# Mutations in a minibinder for a NUDIX domain-containing protein

The target is a NUDIX domain-containing protein from Bacillales.

Target sequence: MKEKLIFGEKFNHLKYQRRDGYYAVIIDTNKQQVASVLTAKRSYFLPGGGIEEDETPEECLRRELLEETGYEINIGSYIGKAQRYFISPQNEPLLSNGIFFIAEFIEKVQEPMDDDHHLRWINLDQVDNLFFHEHHSWAVKKASQRFN

Starting binder: HDPQTIEEFLAELLRLSKQAEVMLKKLEAAGGESMADFLKRLMQAVRELQQAAREMGDNPTEKQEMIWLAQSAQTVLNLRLFINVAGAVVKALQ

A model of the two together, with the target as the first chain:
């Protein structure tokens, strides 16, 4: 059997649009915590998002992390990709295609640009309980295996 | 409009659960079994969140409250969005 890489429930009556996003998994191994972004709707996500304009994946991750957390980062190794079917807040059936990288905070260089989103460190054993997207939780668990 | 407190989430979950009951009947009448089954699971999640809130009482731990709020937010979003989409599908199925 292969590892499950597609999450969520697909309904055959719906037409799904694919949305690619690049996400950083930043683990504090001493505290056994991962960095997340808590939104105004009480949802937790890995920091990241979609490519804008002519960005490379690295440029996208650096921009998203700076905007969401105010930190510069070192981008480490590729973790993998995984997908999730869901319905967006705009009533759009979407297939979230997540591309995940290990990363590390360097330093905070500014305040986050979005004051409705907050950096939160969450325990590794809570990712399945807290993350909105199952494939974000999958990415964290896959990354955490590298530190055991 | 977005709930923030346990009390606000409980009120919104109850409101959405009543709307879900109406939609469930429409889905079952239209033959939308997979969507009806998913909606039943969401309605069960509401009942579990209501029970969990009663068990937490007036003095939840920080961890209990954090988990409960995140799961309630997911359930509210899923119900709001699914009821709208299910309405469109019921029309298409007639």
């Amino acid at each position: 059997m292969k590892e499950k890489l597609i999450f969520g429930e697909k309904f055959n009556h719906l037409k799904y649009q694919r949305r690619d996003g690049y996400y950083a998994v930043i683990i504090d191994t001493n505290k056994q915590q991962v960095a997340s972004v808590l939104t105004a709707k009480r949802s937790y996500f890995l920091p990241g998002g979609g490519i804008e304009e002519d960005e490379t994946p690295e440029e996208c991750l650096r921009r998203e992390l700076l905007e969401e957390t105010g930190y510069e980062i070192n981008i480490g190794s590729y973790i993998g990709k995984a997908q999730r079917y869901f319905i967006s807040p705009q009533n759009e059936p979407l297939l979230s295609n997540g591309i995940f990288f290990i990363a590390e905070f360097i330093e905070k260089v500014q305040e986050p640009m979005d004051d409705d989103h907050h950096l939160r460190w969450i325990n590794l054993d809570q990712v399945d309980n807290l993350f909105f997207h199952e494939h974000h939780s999958w990415a964290v668990k896959k990354a955490s295996q590298r530190f055991n | 409009h977005d709930p923030q407190t346990i009390e606000e989430f409980l009120a919104e979950l109850l409101r959405l659960s009543k709307q879900a009951e109406v939609m469930l009947k429409k889905l079952e009448a239209a033959g939308g079994e997979s969507m009806a089954d998913f909606l039943k699971r969401l309605m069960q999640a509401v009942r579990e969140l209501q029970q969990a809130a009663r068990e937490m009482g007036d003095n939840p731990t920080e961890k209990q409250e954090m988990i409960w709020l995140a799961q309630s937010a997911q359930t509210v979003l899923n119900l709001r969005l699914f009821i709208n989409v299910a309405g469109a599908v019921v029309k298409a199925l007639q």

Nothing here was measured in a lab: the structures and the effects on binding are all computed predictions.

## Trial 1: L93R

The binder's Leu93, in helix 3, rests against the target's His13. With arginine in its place, predicted binding is weaker. The variant has no reliable pose to explain why, and the starting design remains the current lead.

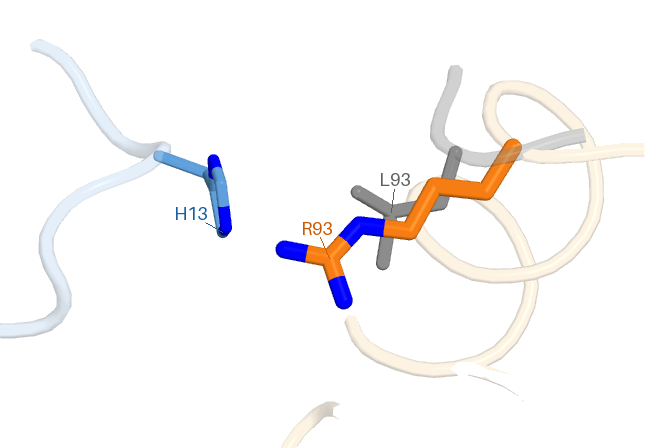
L93R beside the target's His13, with the old side chain in gray, the new one in orange and the target in blue. These views use one predicted model apiece and draw its polar contacts as dashes; the text follows the consensus of the predictions, so the two can differ.

## Trial 2: A73Y

Tyrosine replaces Ala73, a helix 3 residue touching the target's Arg42. The calculation disfavors the mutation. Its placement is uncertain, though a large ring may be hard to fit where a methyl group sat.

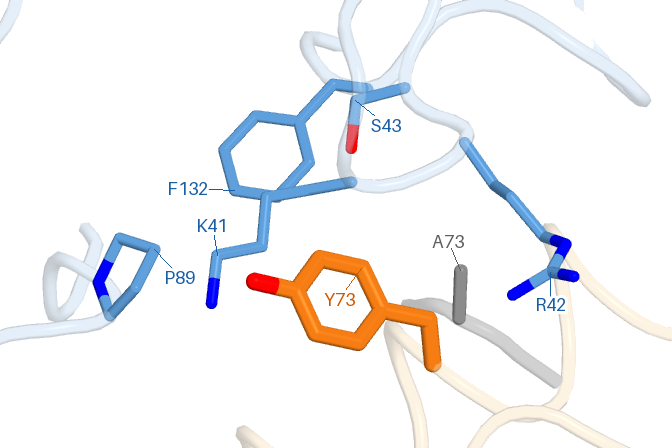
A73Y with target residues Lys41, Arg42, Ser43, Pro89 and Phe132.

## Trial 3: Q74W

Next along the helix, Gln74 hydrogen-bonds to the backbone of the target's Phe131 and leans on Phe132. Tryptophan here makes predicted binding far weaker. No dependable pose emerges, but the rigid indole plausibly struggles to reproduce glutamine's bond.

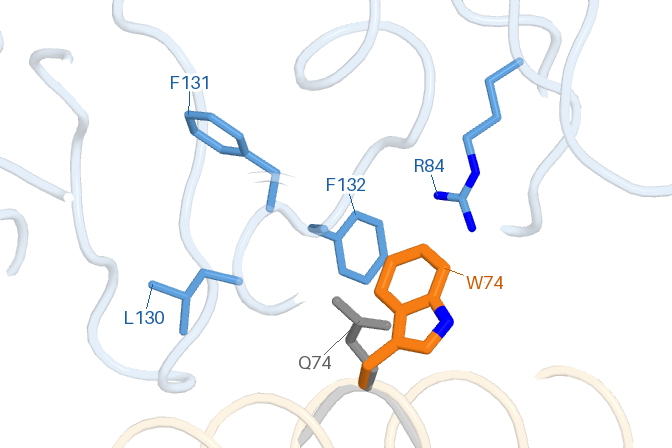
Q74W laid onto the earlier design's pose, with target residues Arg84, Leu130, Phe131 and Phe132.

## Trial 4: Q74R

The same glutamine, contacting the target's Phe131 and Phe132, now becomes arginine. Predicted binding is stronger, making this the current lead.

Arg74 keeps both contacts and adds a hydrogen bond to the backbone of the target's Asp128. Its reach and multiple donors probably suit the backbone carbonyls here. Elsewhere, the binder's Gln4 and Leu77 gain contact with the target's Arg42 and Lys41, respectively.

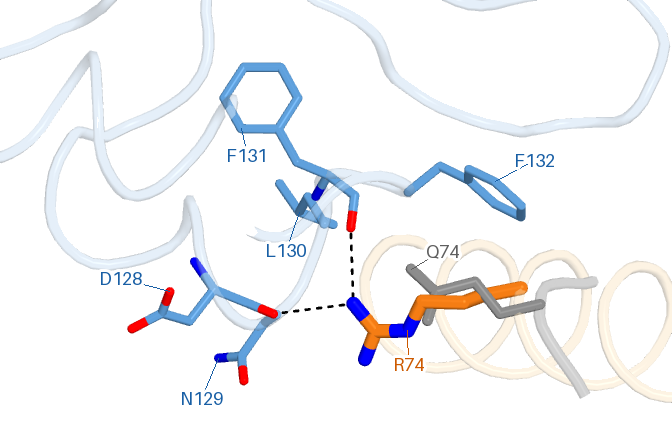
Q74R with target residues Asp128 through Phe132.

## Trial 5: L81H

Leu81, in helix 3, lies against the target's Ile87, Ser88 and Pro89. Histidine in its place is strongly disfavored by the calculation. Without a trustworthy pose, the cause in this sequence stays unclear.

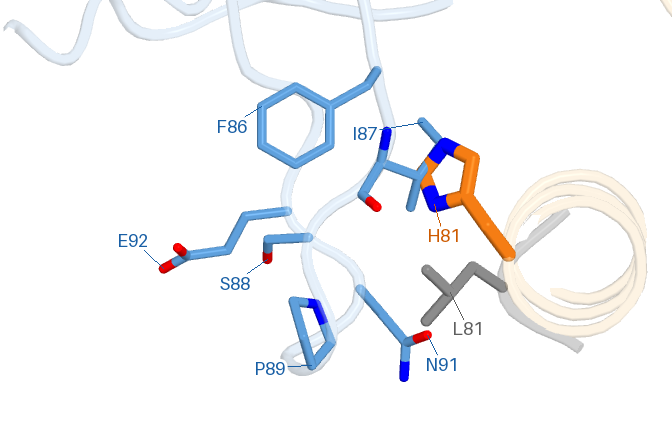
L81H laid onto the earlier design's pose, with target residues including Ile87, Ser88, Pro89 and Asn91.

## Trial 6: S34Q

In helix 2, Ser34 only grazes the target's Phe11. The calculation favors glutamine here, and the mutation joins Q74R in the current lead.

Gln34 sits against Phe11 and hydrogen-bonds to the target's Glu9 and the backbone of Lys10 and Asn12. The longer side chain appears to bridge a gap to this loop that serine cannot.

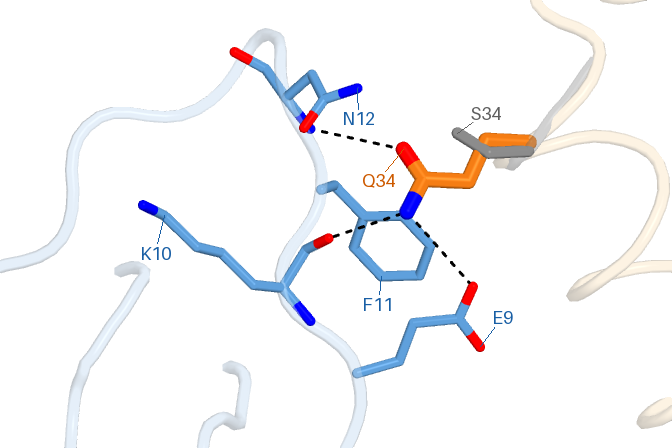
S34Q with target residues Glu9, Lys10, Phe11 and Asn12.

## Trial 7: K63L

Leucine replaces Lys63, which brushes the target's Gln126 from helix 3. Predicted binding weakens.

Leu63 makes equally little contact, but other interactions disappear: the binder's Asp2 stops packing against the target's Lys41, and the binder's Gln4 and Gln34 lose their respective hydrogen bonds to the target's Ala40 and Glu9. The cost may therefore be indirect.

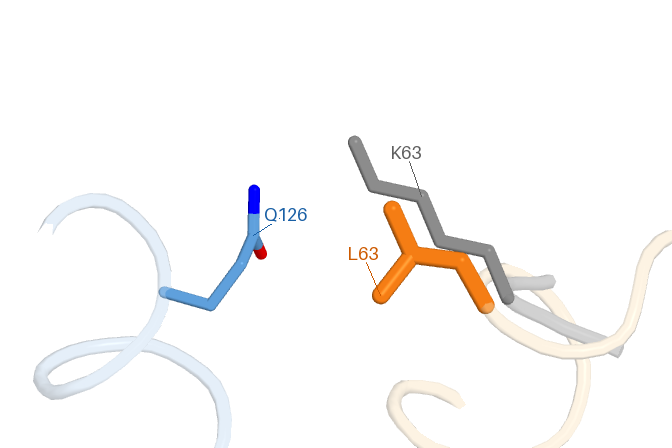
K63L beside the target's Gln126.

## Trial 8: F38Y

Phe38, in helix 2, meets the target's Phe11. Adding a hydroxyl to make tyrosine is favored by the calculation, and the mutation is carried forward.

Tyr38 touches both Phe11 and the target's Glu9, while the binder's Lys63 settles against the target's Gln126. A ring with a polar tip likely suits this mixed aromatic and charged patch.

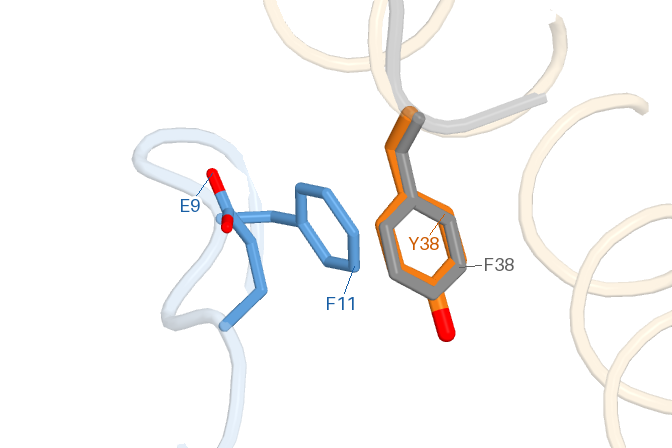
F38Y with target residues Glu9 and Phe11.

## Trial 9: G32L

Gly32, a binder loop residue with no lasting target contact, becomes leucine. Predicted binding is about the same, so the current lead keeps glycine. Leu32 reaches the target's His13, but that contact apparently brings little net benefit.

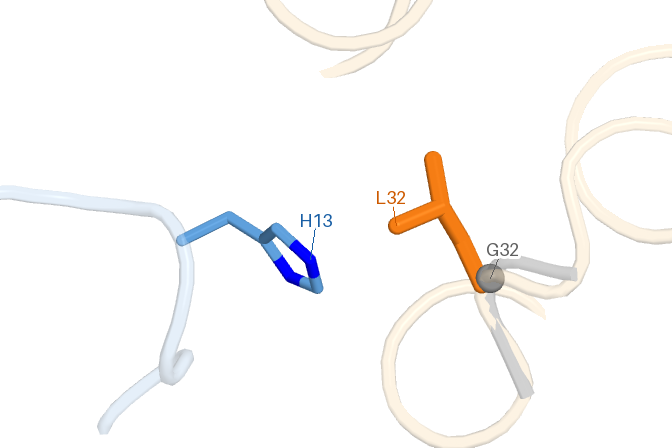
G32L beside the target's His13.

## Trial 10: K63T

The binder's Lys63, now resting on the target's Gln126, is swapped for threonine. The calculation shows no real preference, and lysine stays. Thr63 has no consistent target contact, suggesting that touching Gln126 matters little.

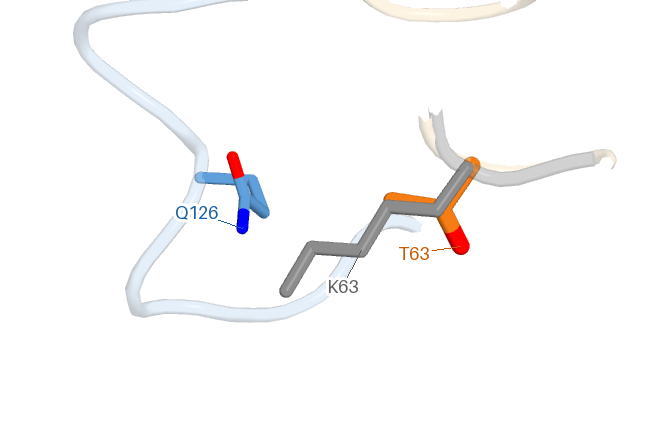
K63T beside the target's Gln126.

## Trial 11: A73E

Glutamate takes the place of the binder's Ala73, next to the target's Arg42. Predicted binding is much weaker.

Glu73 forms a salt bridge with Arg42 and lies against both it and Lys41. However, the binder's Asp2 loses its packing against Lys41, and Gln4 loses both its packing against Arg42 and its bond to the target's Ala40. As may be true of tyrosine, the larger residue seems to crowd this site.

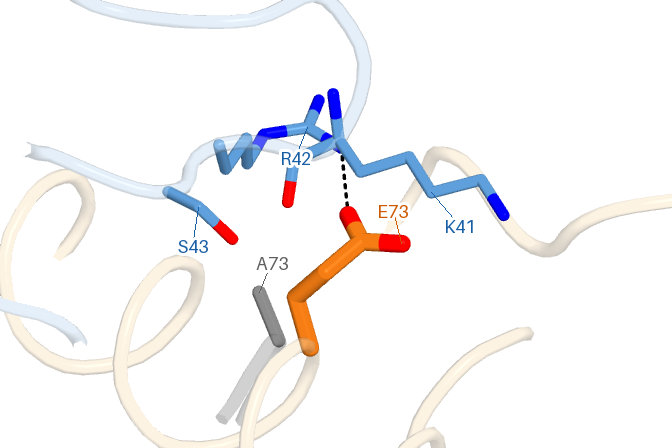
A73E with target residues Lys41, Arg42 and Ser43.

## Trial 12: Q4E

From a binder loop, Gln4 hydrogen-bonds to the target's Ala40 backbone and to Arg42, which it also lies along. Changing it to glutamate is disfavored by the calculation.

Glu4 retains only a glancing contact with Arg42. A carboxylate cannot donate a hydrogen bond to a backbone carbonyl, which probably outweighs the attraction of opposite charges.

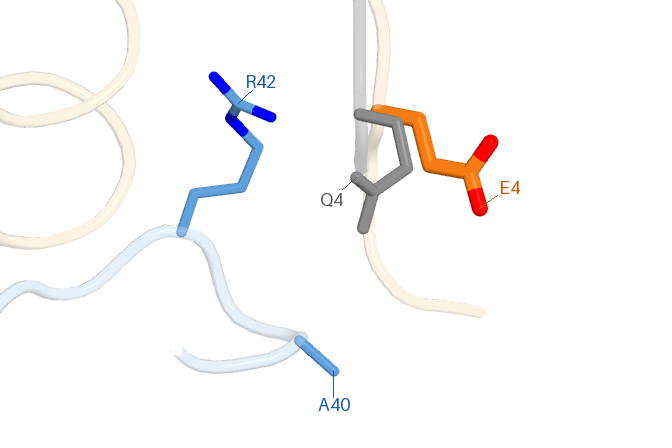
Q4E with target residues Ala40 and Arg42.

## Trial 13: V85L

Val85, in helix 3, nestles against the target's Leu14 and Ile87. Leucine gives weaker predicted binding.

Leu85 keeps the same partners, and the binder's Met35 gains contact with the target's His13. These contacts do not explain the decline; valine's compact shape may simply fit better.

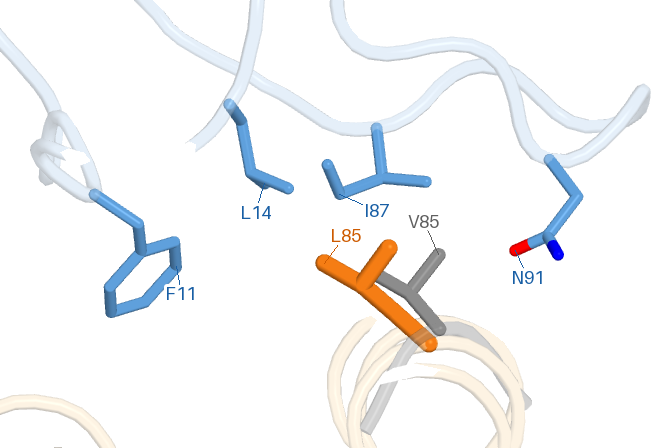
V85L with target residues Phe11, Leu14, Ile87 and Asn91.

## Trial 14: F9Y

In helix 1, Phe9 rests on the target's Arg42. The calculation disfavors turning it into tyrosine.

Tyr9 still touches Arg42, and the binder's Leu69 now packs there too. The binder's Gln4 trades its Ala40 bond and Arg42 packing for a hydrogen bond between its own backbone and Arg42, possibly a poor exchange.

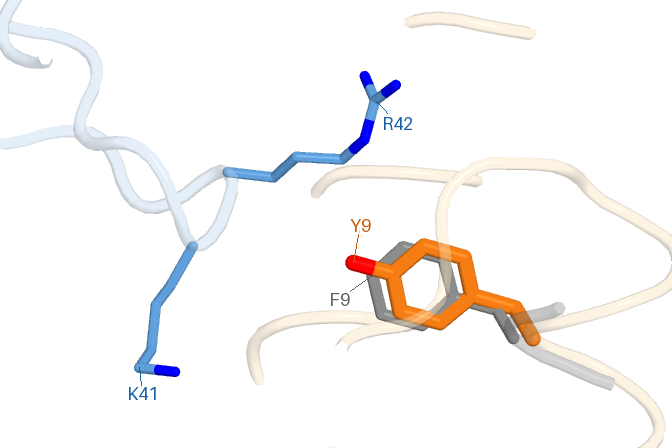
F9Y with target residues Lys41 and Arg42.

## Trial 15: L69W

Leu69, in helix 3, just skims the target's Arg42. With tryptophan there, predicted binding is far weaker. The binder adopts a different pose, with Trp69 against the target's His13, suggesting that the earlier arrangement cannot accommodate the ring.

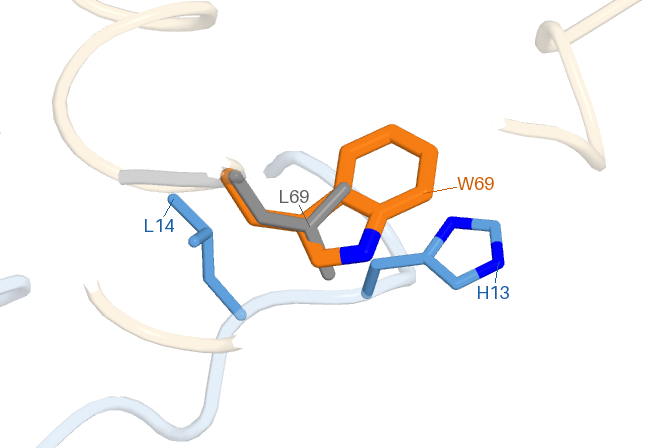
L69W with the old binder laid onto the new pose, beside the target's His13 and Leu14.

## Trial 16: L93T

Threonine replaces the binder's Leu93, which touches the target's His13. Predicted binding is essentially unchanged, and the current lead stands.

Thr93 makes no persistent contact, so this packing looks dispensable. The penalty for L93R may thus reflect arginine's charge or length more than the loss of leucine.

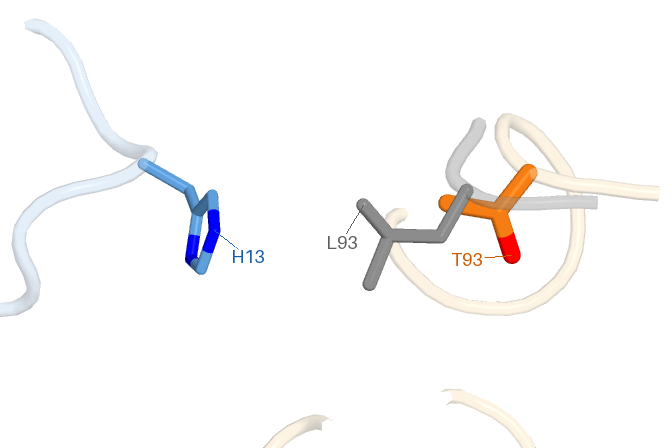
L93T beside the target's His13.

## Trial 17: L81H

The binder's Leu81, still against the target's Ile87, Ser88 and Pro89, is again changed to histidine. This time the calculation favors it, and the variant becomes the current lead.

His81 preserves those contacts and hydrogen-bonds to the target's Asn91, which the binder's Asn84 and Val85 now also touch. Since trial 5, the binder has acquired S34Q and F38Y. They may steady a pose in which histidine can reach Asn91, though neither mutation's role is isolated.

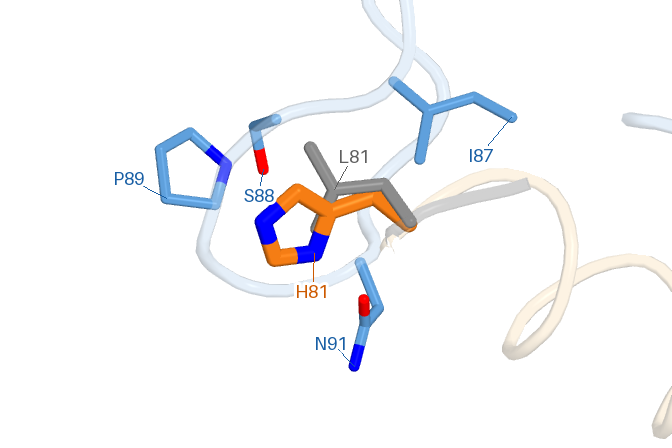
L81H with target residues Ile87, Ser88, Pro89 and Asn91.

## Trial 18: R74S

The binder's Arg74 bonds to the target backbone at Asp128 and Phe131 and contacts Phe132. Shortening it to serine is heavily disfavored by the calculation.

Ser74 keeps only the Phe132 contact, and the binder's Gln71 loses its hydrogen bond to the target's Asn129. Serine is presumably too short to reach the backbone.

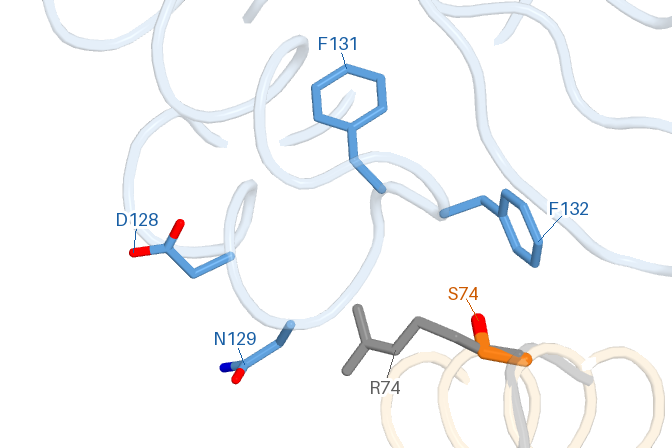
R74S with target residues Asp128, Asn129, Phe131 and Phe132.

## The final design

The best design in the series comes from trial 17 and carries S34Q, F38Y, Q74R and L81H. Its predicted binding is far stronger than the starting binder's, and its interface is modelled with confidence.

Final binder: HDPQTIEEFLAELLRLSKQAEVMLKKLEAAGGEQMADYLKRLMQAVRELQQAAREMGDNPTEKQEMIWLAQSARTVLNLRHFINVAGAVVKALQ

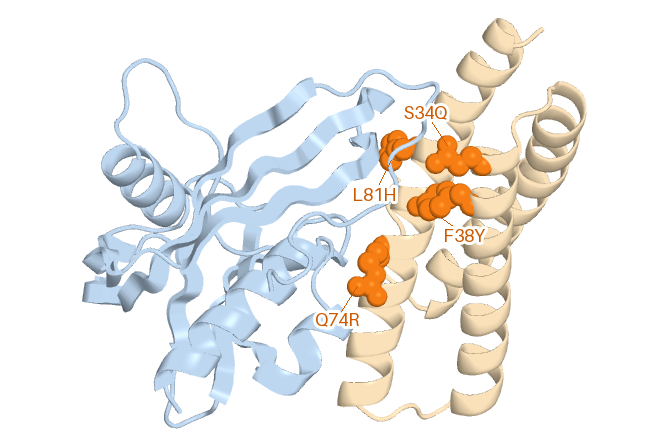
The whole final complex, with the target in pale blue, the binder in pale orange and side chains that differ from the start as orange spheres.

## What this target wants from a binder

The predictions favor side chains that add hydrogen bonds while preserving packing. On helix 3, that means a long, flexible donor, Arg74, for the target backbone at Asp128 and Phe131. On helix 2, the amide of Gln34 and the ring of Tyr38 suit the target's loop from Glu9 to Asn12. With those in place, the binder's His81 is favored beside the target's Asn91, although it is strongly disfavored when both helix 2 mutations are absent.

Around the target's Ala40 to Arg42, the calculation prefers an amide at binder position 4, phenylalanine at 9 and a small alanine at 73. Against the target's Leu14 and Ile87, it prefers the compact Val85. Contacts from binder positions 32, 63 and 93 seem to contribute little, though K63L and L93R still carry a cost.

The predictions argue against bulky rings at binder positions 69, 73 and 74, a short side chain at 74, and glutamate at 4 or 73, even with the target's positively charged Arg42 close by.